The starting design is a 69-residue helical minibinder against a nucleotidyltransferase family protein from an unclassified Rheinheimera. Structures and effects on binding alike come from computer modelling rather than measurement.

Target, possibly one domain of the protein: MDHQAATSALLQQDALRLRCLQAALSLGLHDWYLGAGFLRNLIWDALHQYPKPTPLNDVDLVYFDNTDLNRSTEQRYVQQLSALVPQVQWEVKNQARMHLFHQHAPYQNCADGISRWVEVPTCVGVRLDHSGHFDFYSSFGLAENWSLSLRINPLYPRPQLFRQRIKDKGWLELWPLLQVVVPG

Starting design: SEQLERDYQRLARILRAGDREAARALIKQILGRPYDVDPNEQADIVDDILSDEQYQIYLELARELGYRF

The two are predicted to dock like this:
């Protein structure tokens, strides 16, 4: 299976996600993705053959700008996105400041920040390029998202957080076909 | 986590008191401490605790401690 093509086909049929991508594109950011549950949940819904997608409650916009670390800039983007697409709760985070909250070197770009997230299927993002085509980032390959395997990030493993997030987010109840793969 | 919230609440109190040297010392400890918290959740918790003015001082002190962006 060509997983980029399969994921593109899912996005092309999802009007709300397309509106989110267009709104994010309109901000004029140079290095950005809609990440985490934006793709992860969409693919899991398709693998469960749900006739309606699970609610897209939060949309995580990540970007990289080390020339402006102000939180007011992030909140201004939230306000702009909320005006364009009020149906979702926007989260906006500049990856250039995220290493302050973890013991690691500064991120080099948005993809570097995404690569540090907790679960393999969460380490994904999508943007629209200047031609209006989907541009995917996947730290471990989109095949992981299409596999029903829910693996911990093997490069930055946080086993307690991994288990807590699965429990707190109710993923096994929402997507009962998922198979949790613990390091062992 | 409870430790994360306690650390940044303490930092906010120190910054409110204007004690820059105590703030620098605590920030050095915080930046070295491994919190088992999702990066986005940690940022959200810190953003709720520190005012914008306190956040700017936090960034300034982190740069003095050698953090790059």
């Amino acid at each position: 299976m060509d997983h980029q093509a399969a994921t593109s086909a899912l996005l092309q049929q999802d009007a709300l996600r397309l509106r989110c991508l267009q709104a994010a594109l309109s901000l004029g950011l140079h290095d950005w993705y809609l990440g985490a549950g934006f793709l992860r949940n969409l693919i899991w819904d398709a693998l469960h053959q749900y006739p309606k997608p699970t609610p897209l409650n939060d949309v995580d916009l990540v970007y990289f700008d080390n020339t402006d670390l102000n939180r007011s800039t992030e909140q201004r983007y939230v306000q702009q996105l909320s005006a364009l697409v009020p149906q979702v709760q926007w989260e906006v985070k500049n990856q250039a400041r995220m290493h302050l909250f973890h013991q690691h070197a500064p991120y080099q770009n948005c993809a570097d920040g995404i690569s540090r997230w907790v679960e393999v299927p969460t380490c994904v993002g999508v943007r629209l390029d200047h031609s209006g085509h989907f541009d995917f980032y996947s730290s471990f390959g989109l095949a992981e998202n299409w596999s029903l395997s829910l693996r911990i990030n093997p490069l930055y493993p946080r086993p307690q957080l991994f288990r807590q997030r699965i429990k707190d987010k109710g993923w096994l109840e929402l997507w009962p076909l998922l198979q949790v793969v613990v390091p062992g | 986590s409870e430790q994360l919230e306690r650390d940044y609440q303490r930092l906010a109190r120190i910054l409110r008191a204007g004690d820059r040297e105590a703030a620098r010392a605590l920030i050095k400890q915080i930046l070295g401490r491994p919190y088992d918290v999702d990066p986005n959740e940690q940022a959200d918790i810190v953003d709720d605790i520190l005012s914008d003015e306190q956040y700017q001082i936090y960034l300034e002190l982190a740069r003095e401690l050698g953090y790059r962006f």

The binder's third helix lies at the centre of the interface. Its Gln42, Ala43 and Val46 gather around target Phe101, while Asp44 pairs with target Lys93 and Asp47 with target Arg71 and Arg97. In the preceding loop, Asp36 hydrogen bonds to the backbone of target Leu161, and Asp38 forms a salt bridge with target Arg165. Helix 4 runs past target Leu69, Asn70 and Arg71, and the binder's tail rests on target His99 and Leu100. This design is the first baseline, and each variant is made from, and compared with, the best design so far.

## Variant 1

R33M+L59P is expected to reduce affinity sharply. In the baseline, binder Arg33 only grazes target Gln103, while Leu59 rests against target Leu69. The variant cannot be placed reliably, so its contacts are unknown. Proline lacks a backbone amide hydrogen and may disrupt helix 4.

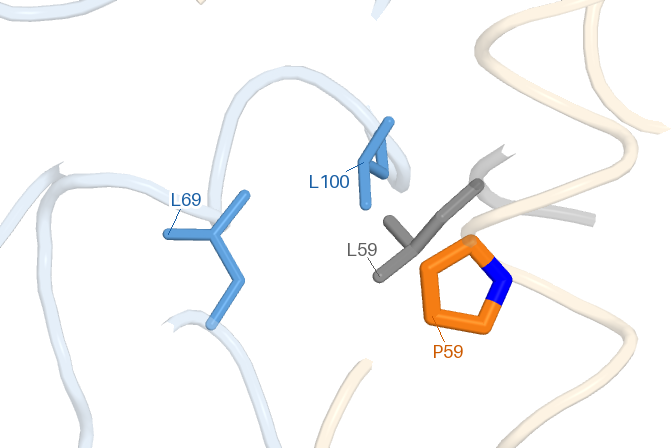
L59P near target Leu69 and Leu100, with the old side chain in gray, the new one in orange and target residues in blue. The close-ups each come from a single predicted structure, whose polar contacts are dashed; the text counts only contacts that most of the models share.

## Variant 2

A43I+L59F+F69H underperforms badly in silico. Binder Ile43 keeps alanine's partners, target Lys93, Met98 and Phe101, and Phe59 reaches target Leu100 as well as Leu69. Binder His69, however, gives up phenylalanine's packing against target Leu69, His99 and Leu100. A loosened tail is a plausible cause, as is crowding at position 43.

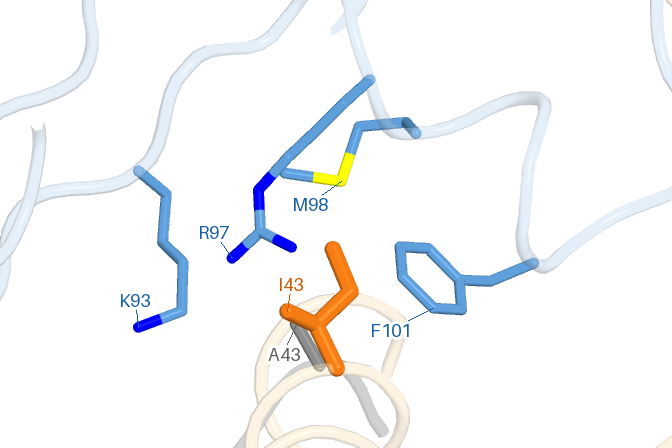
A43I among target Lys93, Arg97, Met98 and Phe101.

## Variant 3

With D38R+L50E, predicted binding is much weaker. The baseline has binder Asp38 paired with target Arg165 and the Leu50 backbone bonded to target Arg71; the variant has no dependable pose. Arginine at 38 would face a like charge, which may contribute.

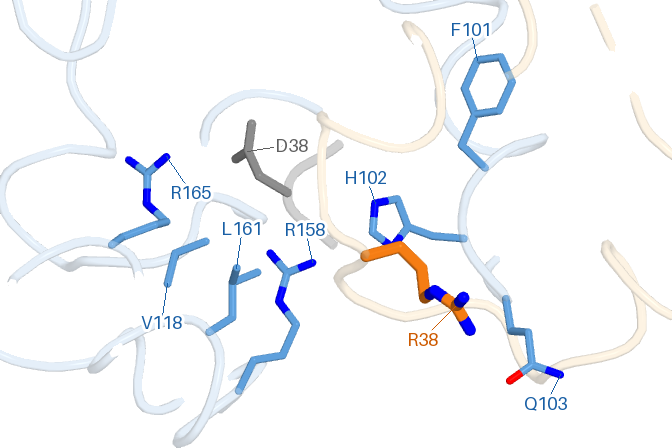
D38R laid onto the baseline pose, near target Arg158, Leu161 and Arg165.

## Variant 4

D36Y+R68F is expected to hurt considerably. Two hydrogen bonds disappear, one from binder Asp36 to the backbone of target Leu161, the other from the Arg68 backbone to target His99. Both new rings merely brush the target, apparently offering little in exchange.

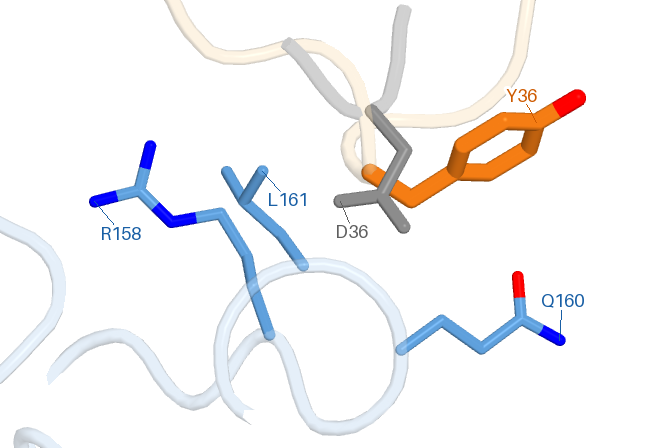
D36Y beside target Arg158, Gln160 and Leu161.

## Variant 5

D36S+P39E+L59W is less likely to bind, by the model. Binder Ser36 bonds to target Gln164 in place of Leu161. Glu39 keeps proline's contact with target His102 and adds hydrogen bonds to His104 and Tyr107, while binder Trp59 extends to target Leu100. Nearby, binder Leu31 leaves that same leucine. This mix of gains and losses does not clearly explain the result.

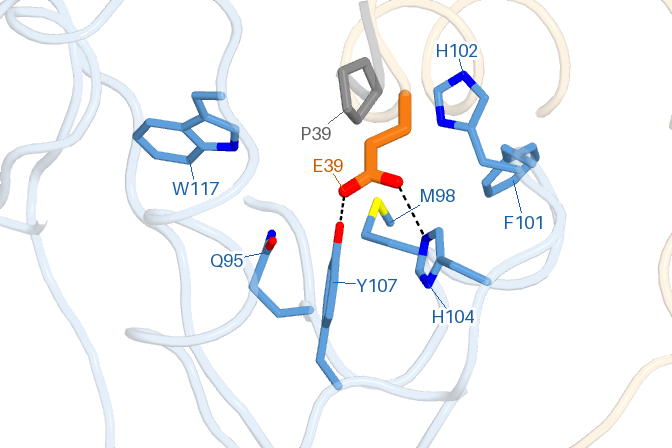
P39E with target Met98, His102, His104 and Tyr107.

## Variant 6

Predicted binding is weaker for D36S+D52L. Binder Ser36 drops the bond to target Leu161, and Leu52 replaces a salt bridge to target Arg71 with packing against Arg71 and Gln75. Nonpolar contact may be a poor substitute for an acid here, though either edit could be responsible.

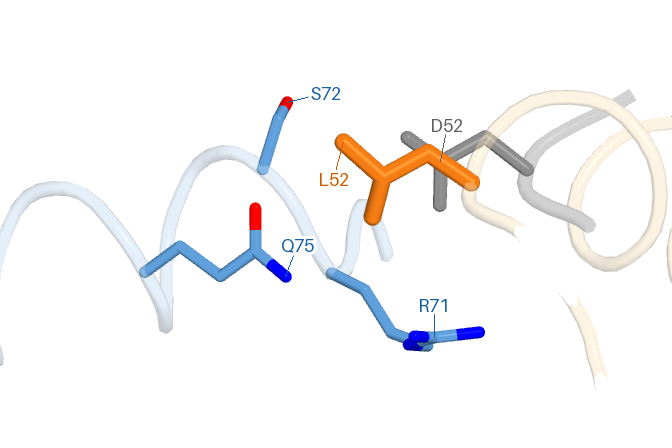
D52L next to target Arg71, Ser72 and Gln75.

## Variant 7

D36S+Q42Y underperforms in silico. Binder Tyr42 preserves glutamine's packing and hydrogen bond at target Phe101 and also reaches His102. Binder Ser36 again lacks the bond to target Leu161, making it the likelier cause.

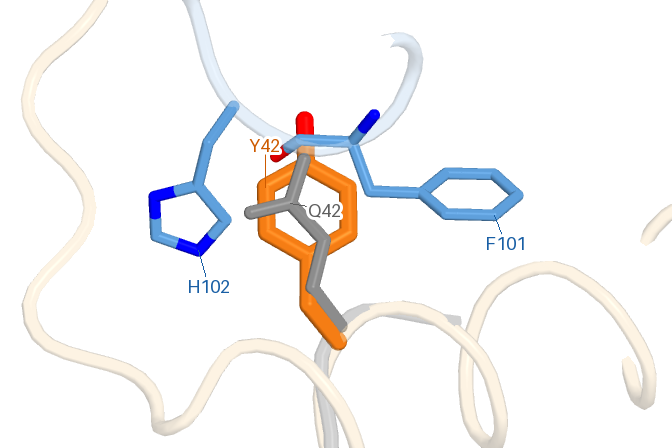
Q42Y beside target Phe101 and His102.

## Variant 8

By the model, D36S+Q42L+Y58F is far less likely to bind. No trustworthy pose emerges. Leucine cannot reproduce the side-chain hydrogen bond from binder Gln42 to target Phe101, which may compound the removal of binder Asp36. Binder Tyr58 only skims target Leu100 and Phe101 in the baseline, so its role is unclear.

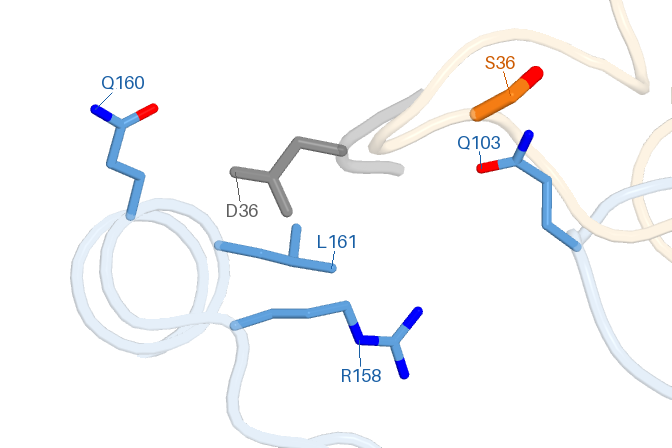
D36S superimposed on the baseline pose, near target Arg158, Gln160 and Leu161.

## Variant 9

D38I+Y55E is expected to reduce affinity. Binder Ile38 exchanges the salt bridge to target Arg165 for contact with Trp117 and Arg158. Binder Glu55 gains salt bridges to target Arg71 and Arg97 but loses tyrosine's bond to the target Leu69 backbone. The new charge pairs seem insufficient to offset what the edits remove.

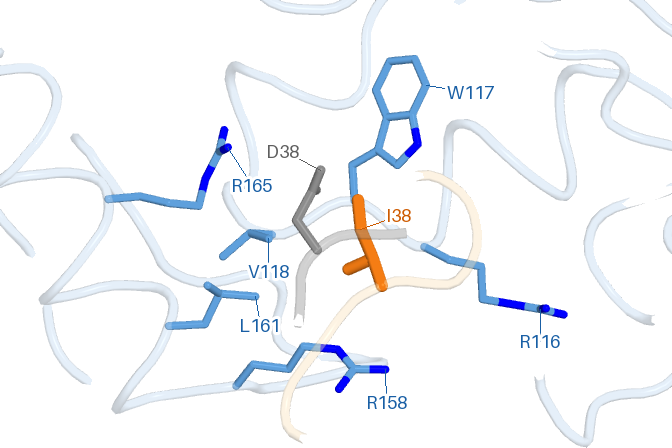
D38I among target Trp117, Arg158 and Arg165.

## Variant 10

L50S+F69L is expected to hurt. Binder Ser50 retains the backbone hydrogen bond to target Arg71 and adds a side-chain bond. Leucine at binder position 69 touches target Leu100 but no longer target Leu69 or His99, suggesting that the larger ring covers this patch better.

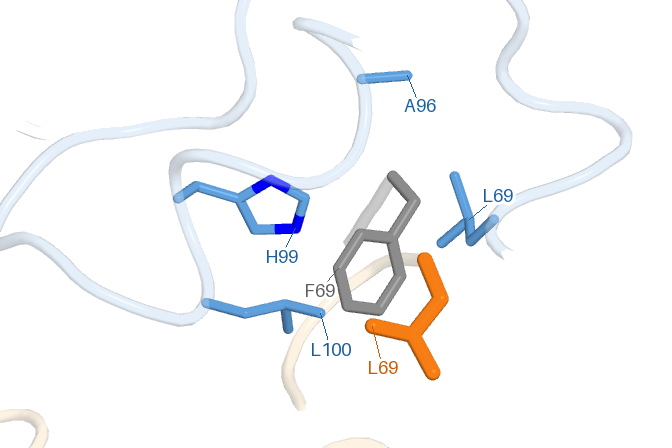
F69L facing target Leu69, His99 and Leu100.

## Variant 11

D52E+Y55F outperforms the baseline in silico. Binder Glu52 trades aspartate's salt bridge with target Arg71 for packing against Asn70 and Arg71, plus hydrogen bonds to the Arg71 and Ser72 backbone and the Ser72 side chain. Its extra methylene probably provides the reach. Binder Phe55 loses the bond to target Leu69 but now lies against target Arg97 and Leu100 as well as Arg71. Their contributions cannot be separated, and both edits enter the baseline.

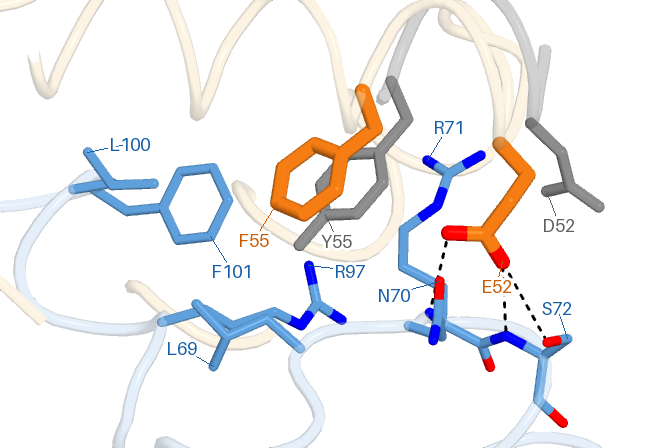
D52E+Y55F with target Asn70, Arg71, Ser72, Arg97 and Leu100.

## Variant 12

For Y35R+D36S+A62M, predicted binding is far weaker. In the new baseline, target Arg158 engages both the binder's Tyr35 backbone and Asp36, while binder Ala62 scarcely meets target Leu100. The variant's placement is uncertain, but removing an acid and adding a base beside Arg158 is plausibly unfavorable.

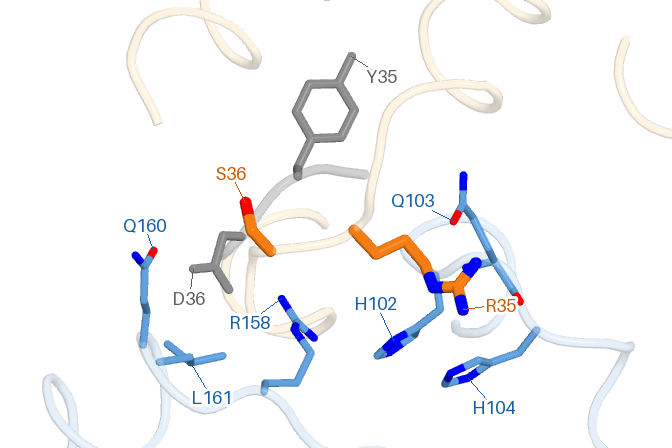
Y35R+D36S laid onto the baseline pose, near target Arg158, Gln160 and Leu161.

## Variant 13

D36H+E52K+F69Y is expected to reduce affinity greatly. The model finds no convincing pose. The edits remove the acid paired with target Arg158, reverse the charge facing target Arg71 and Ser72, and add a hydroxyl near target Leu69 and Leu100. Any could contribute; lysine, in particular, cannot accept hydrogen bonds as glutamate does.

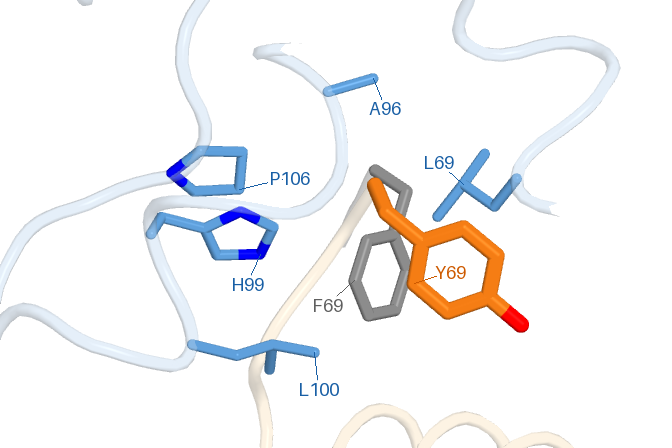
F69Y near target Leu69, Ala96, His99 and Leu100.

## Variant 14

In silico, D38F+Q56Y+R68I underperforms by a wide margin. Binder Phe38 lies against target Trp117, Val118 and Arg165 without the salt bridge. Binder Tyr56 loses glutamine's hydrogen bonds to target Leu69 and Asn70, and Ile68 swaps a backbone bond to target His99 for contact with Leu100. Binder Glu52 also loses part of its hold. The added packing apparently cannot replace these polar contacts.

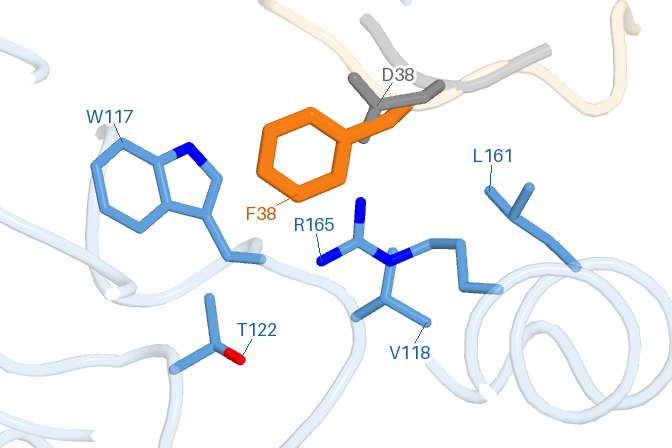
D38F against target Trp117, Val118 and Arg165.

## Variant 15

N40R+L65F is expected to enhance affinity. Where binder Asn40 hardly reaches the target, Arg40 forms a salt bridge with target Asp60 and lies against Trp117, despite the nearby positive charge of target Arg165. Position 65 makes no lasting target contact before or after. Arg40 is thus the likelier contributor, though it is not tested alone. Both edits are carried forward.

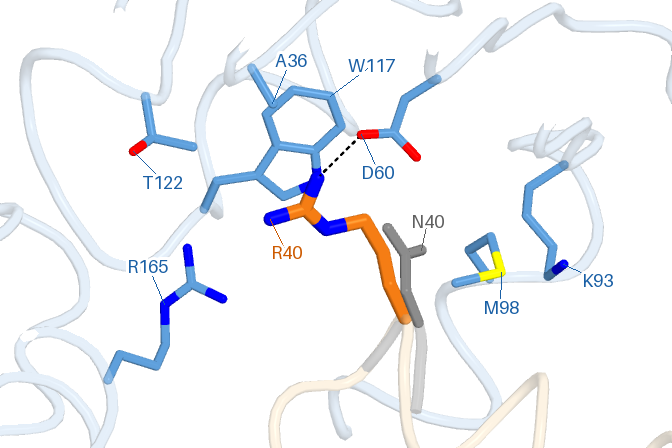
N40R among target Asp60, Trp117 and Arg165.

## Variant 16

Predicted binding is stronger with L4I+I27V+Q42R. Binder positions 4 and 27 have no stable target contact, and Arg42 stays against target Phe101 while losing glutamine's hydrogen bond. In the tail, binder Gly66 gains a backbone bond to target His104 and Phe69 meets target Arg97, but other contacts lapse. The contacts offer no clear explanation. All three edits join the baseline.

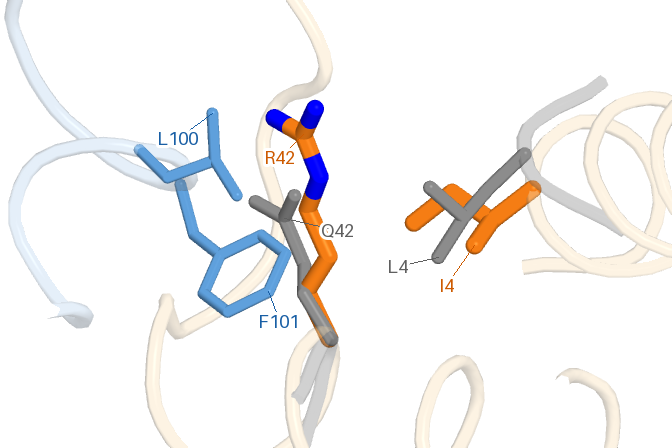
Q42R and L4I, with target Leu100 and Phe101.

## Variant 17

V46F+L59A is much less likely to bind, by the model. Binder Phe46 contacts target Phe101 as valine does, gaining no new partner, while Ala59 falls short of target Leu69. Lost packing at 59, excess bulk at 46, or both may be responsible.

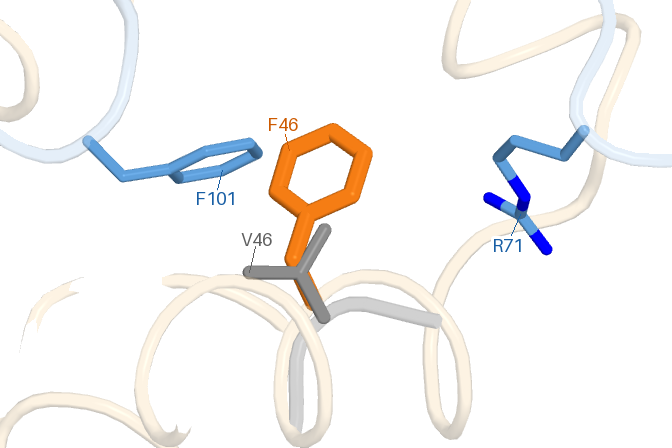
V46F near target Arg71 and Phe101.

## Variant 18

V37M+D38N is expected to hurt substantially. Binder Met37 loses the backbone hydrogen bond to target Arg158, and Asn38 touches target Leu161 instead of pairing with Arg165. Asparagine is close to aspartate in size, which suggests that charge matters at 38, although V37M may share the blame.

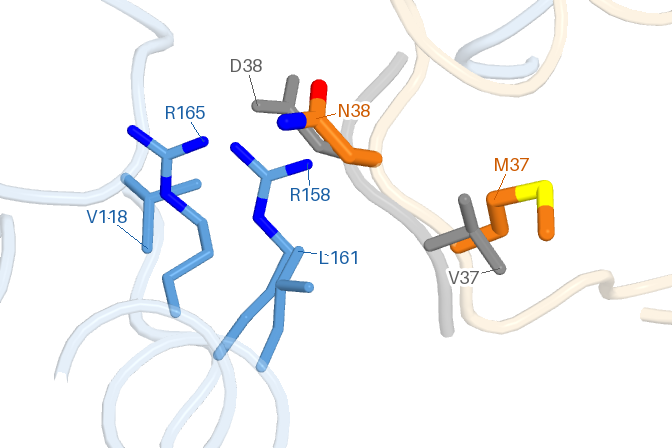
V37M+D38N beside target Arg158, Leu161 and Arg165.

## Final design

The best design is variant 16, which carries L4I+I27V+N40R+Q42R+D52E+Y55F+L65F. Its predicted binding is much stronger than that of the starting design, and its interface is modelled with confidence.

Final sequence: SEQIERDYQRLARILRAGDREAARALVKQILGRPYDVDPRERADIVDDILSEEQFQIYLELAREFGYRF

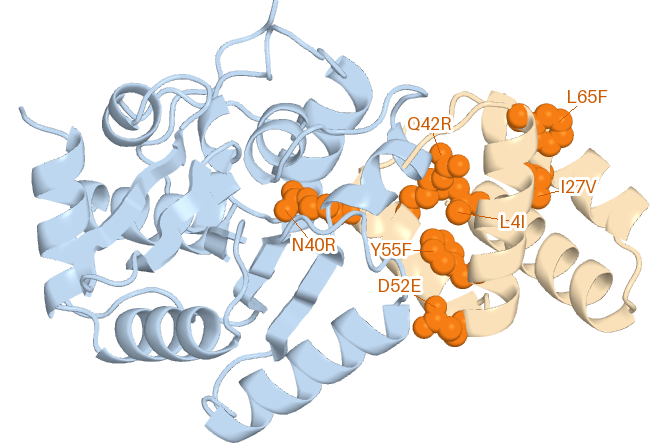
The final complex, with the target in pale blue, the binder in pale orange and side chains that differ from the start as orange spheres.

## What this target wants

The predictions favor a nonpolar centre flanked by well-placed charges, though every variant combines edits and preferences at single positions remain inferences. Compact side chains at binder Pro39, Ala43 and Val46 surround target Phe101. Binder Phe55, Leu59 and Phe69 cover the patch around target Leu69 and Leu100, and every variant that replaces binder Leu59 or Phe69 underperforms in silico.

Around this centre, the model favors acids facing the target's basic residues: binder Asp36 with Arg158, Asp38 with Arg165, Asp44 with Lys93, and Asp47 with Arg71 and Arg97. Every variant that removes Asp36 or Asp38 has weaker predicted binding, while Asp44 and Asp47 are never edited. The favored design also has glutamate at 52, reaching the backbone of target Arg71 and Ser72, and arginine at 40, reaching target Asp60 and Trp117.

The predictions argue against neutralizing or reversing the acids at 36, 38 and 52, putting proline in helix 4, and trading hydrogen bonds at 56 or 68 for hydrophobic bulk. They give no support for enlarging the small side chains around target Phe101.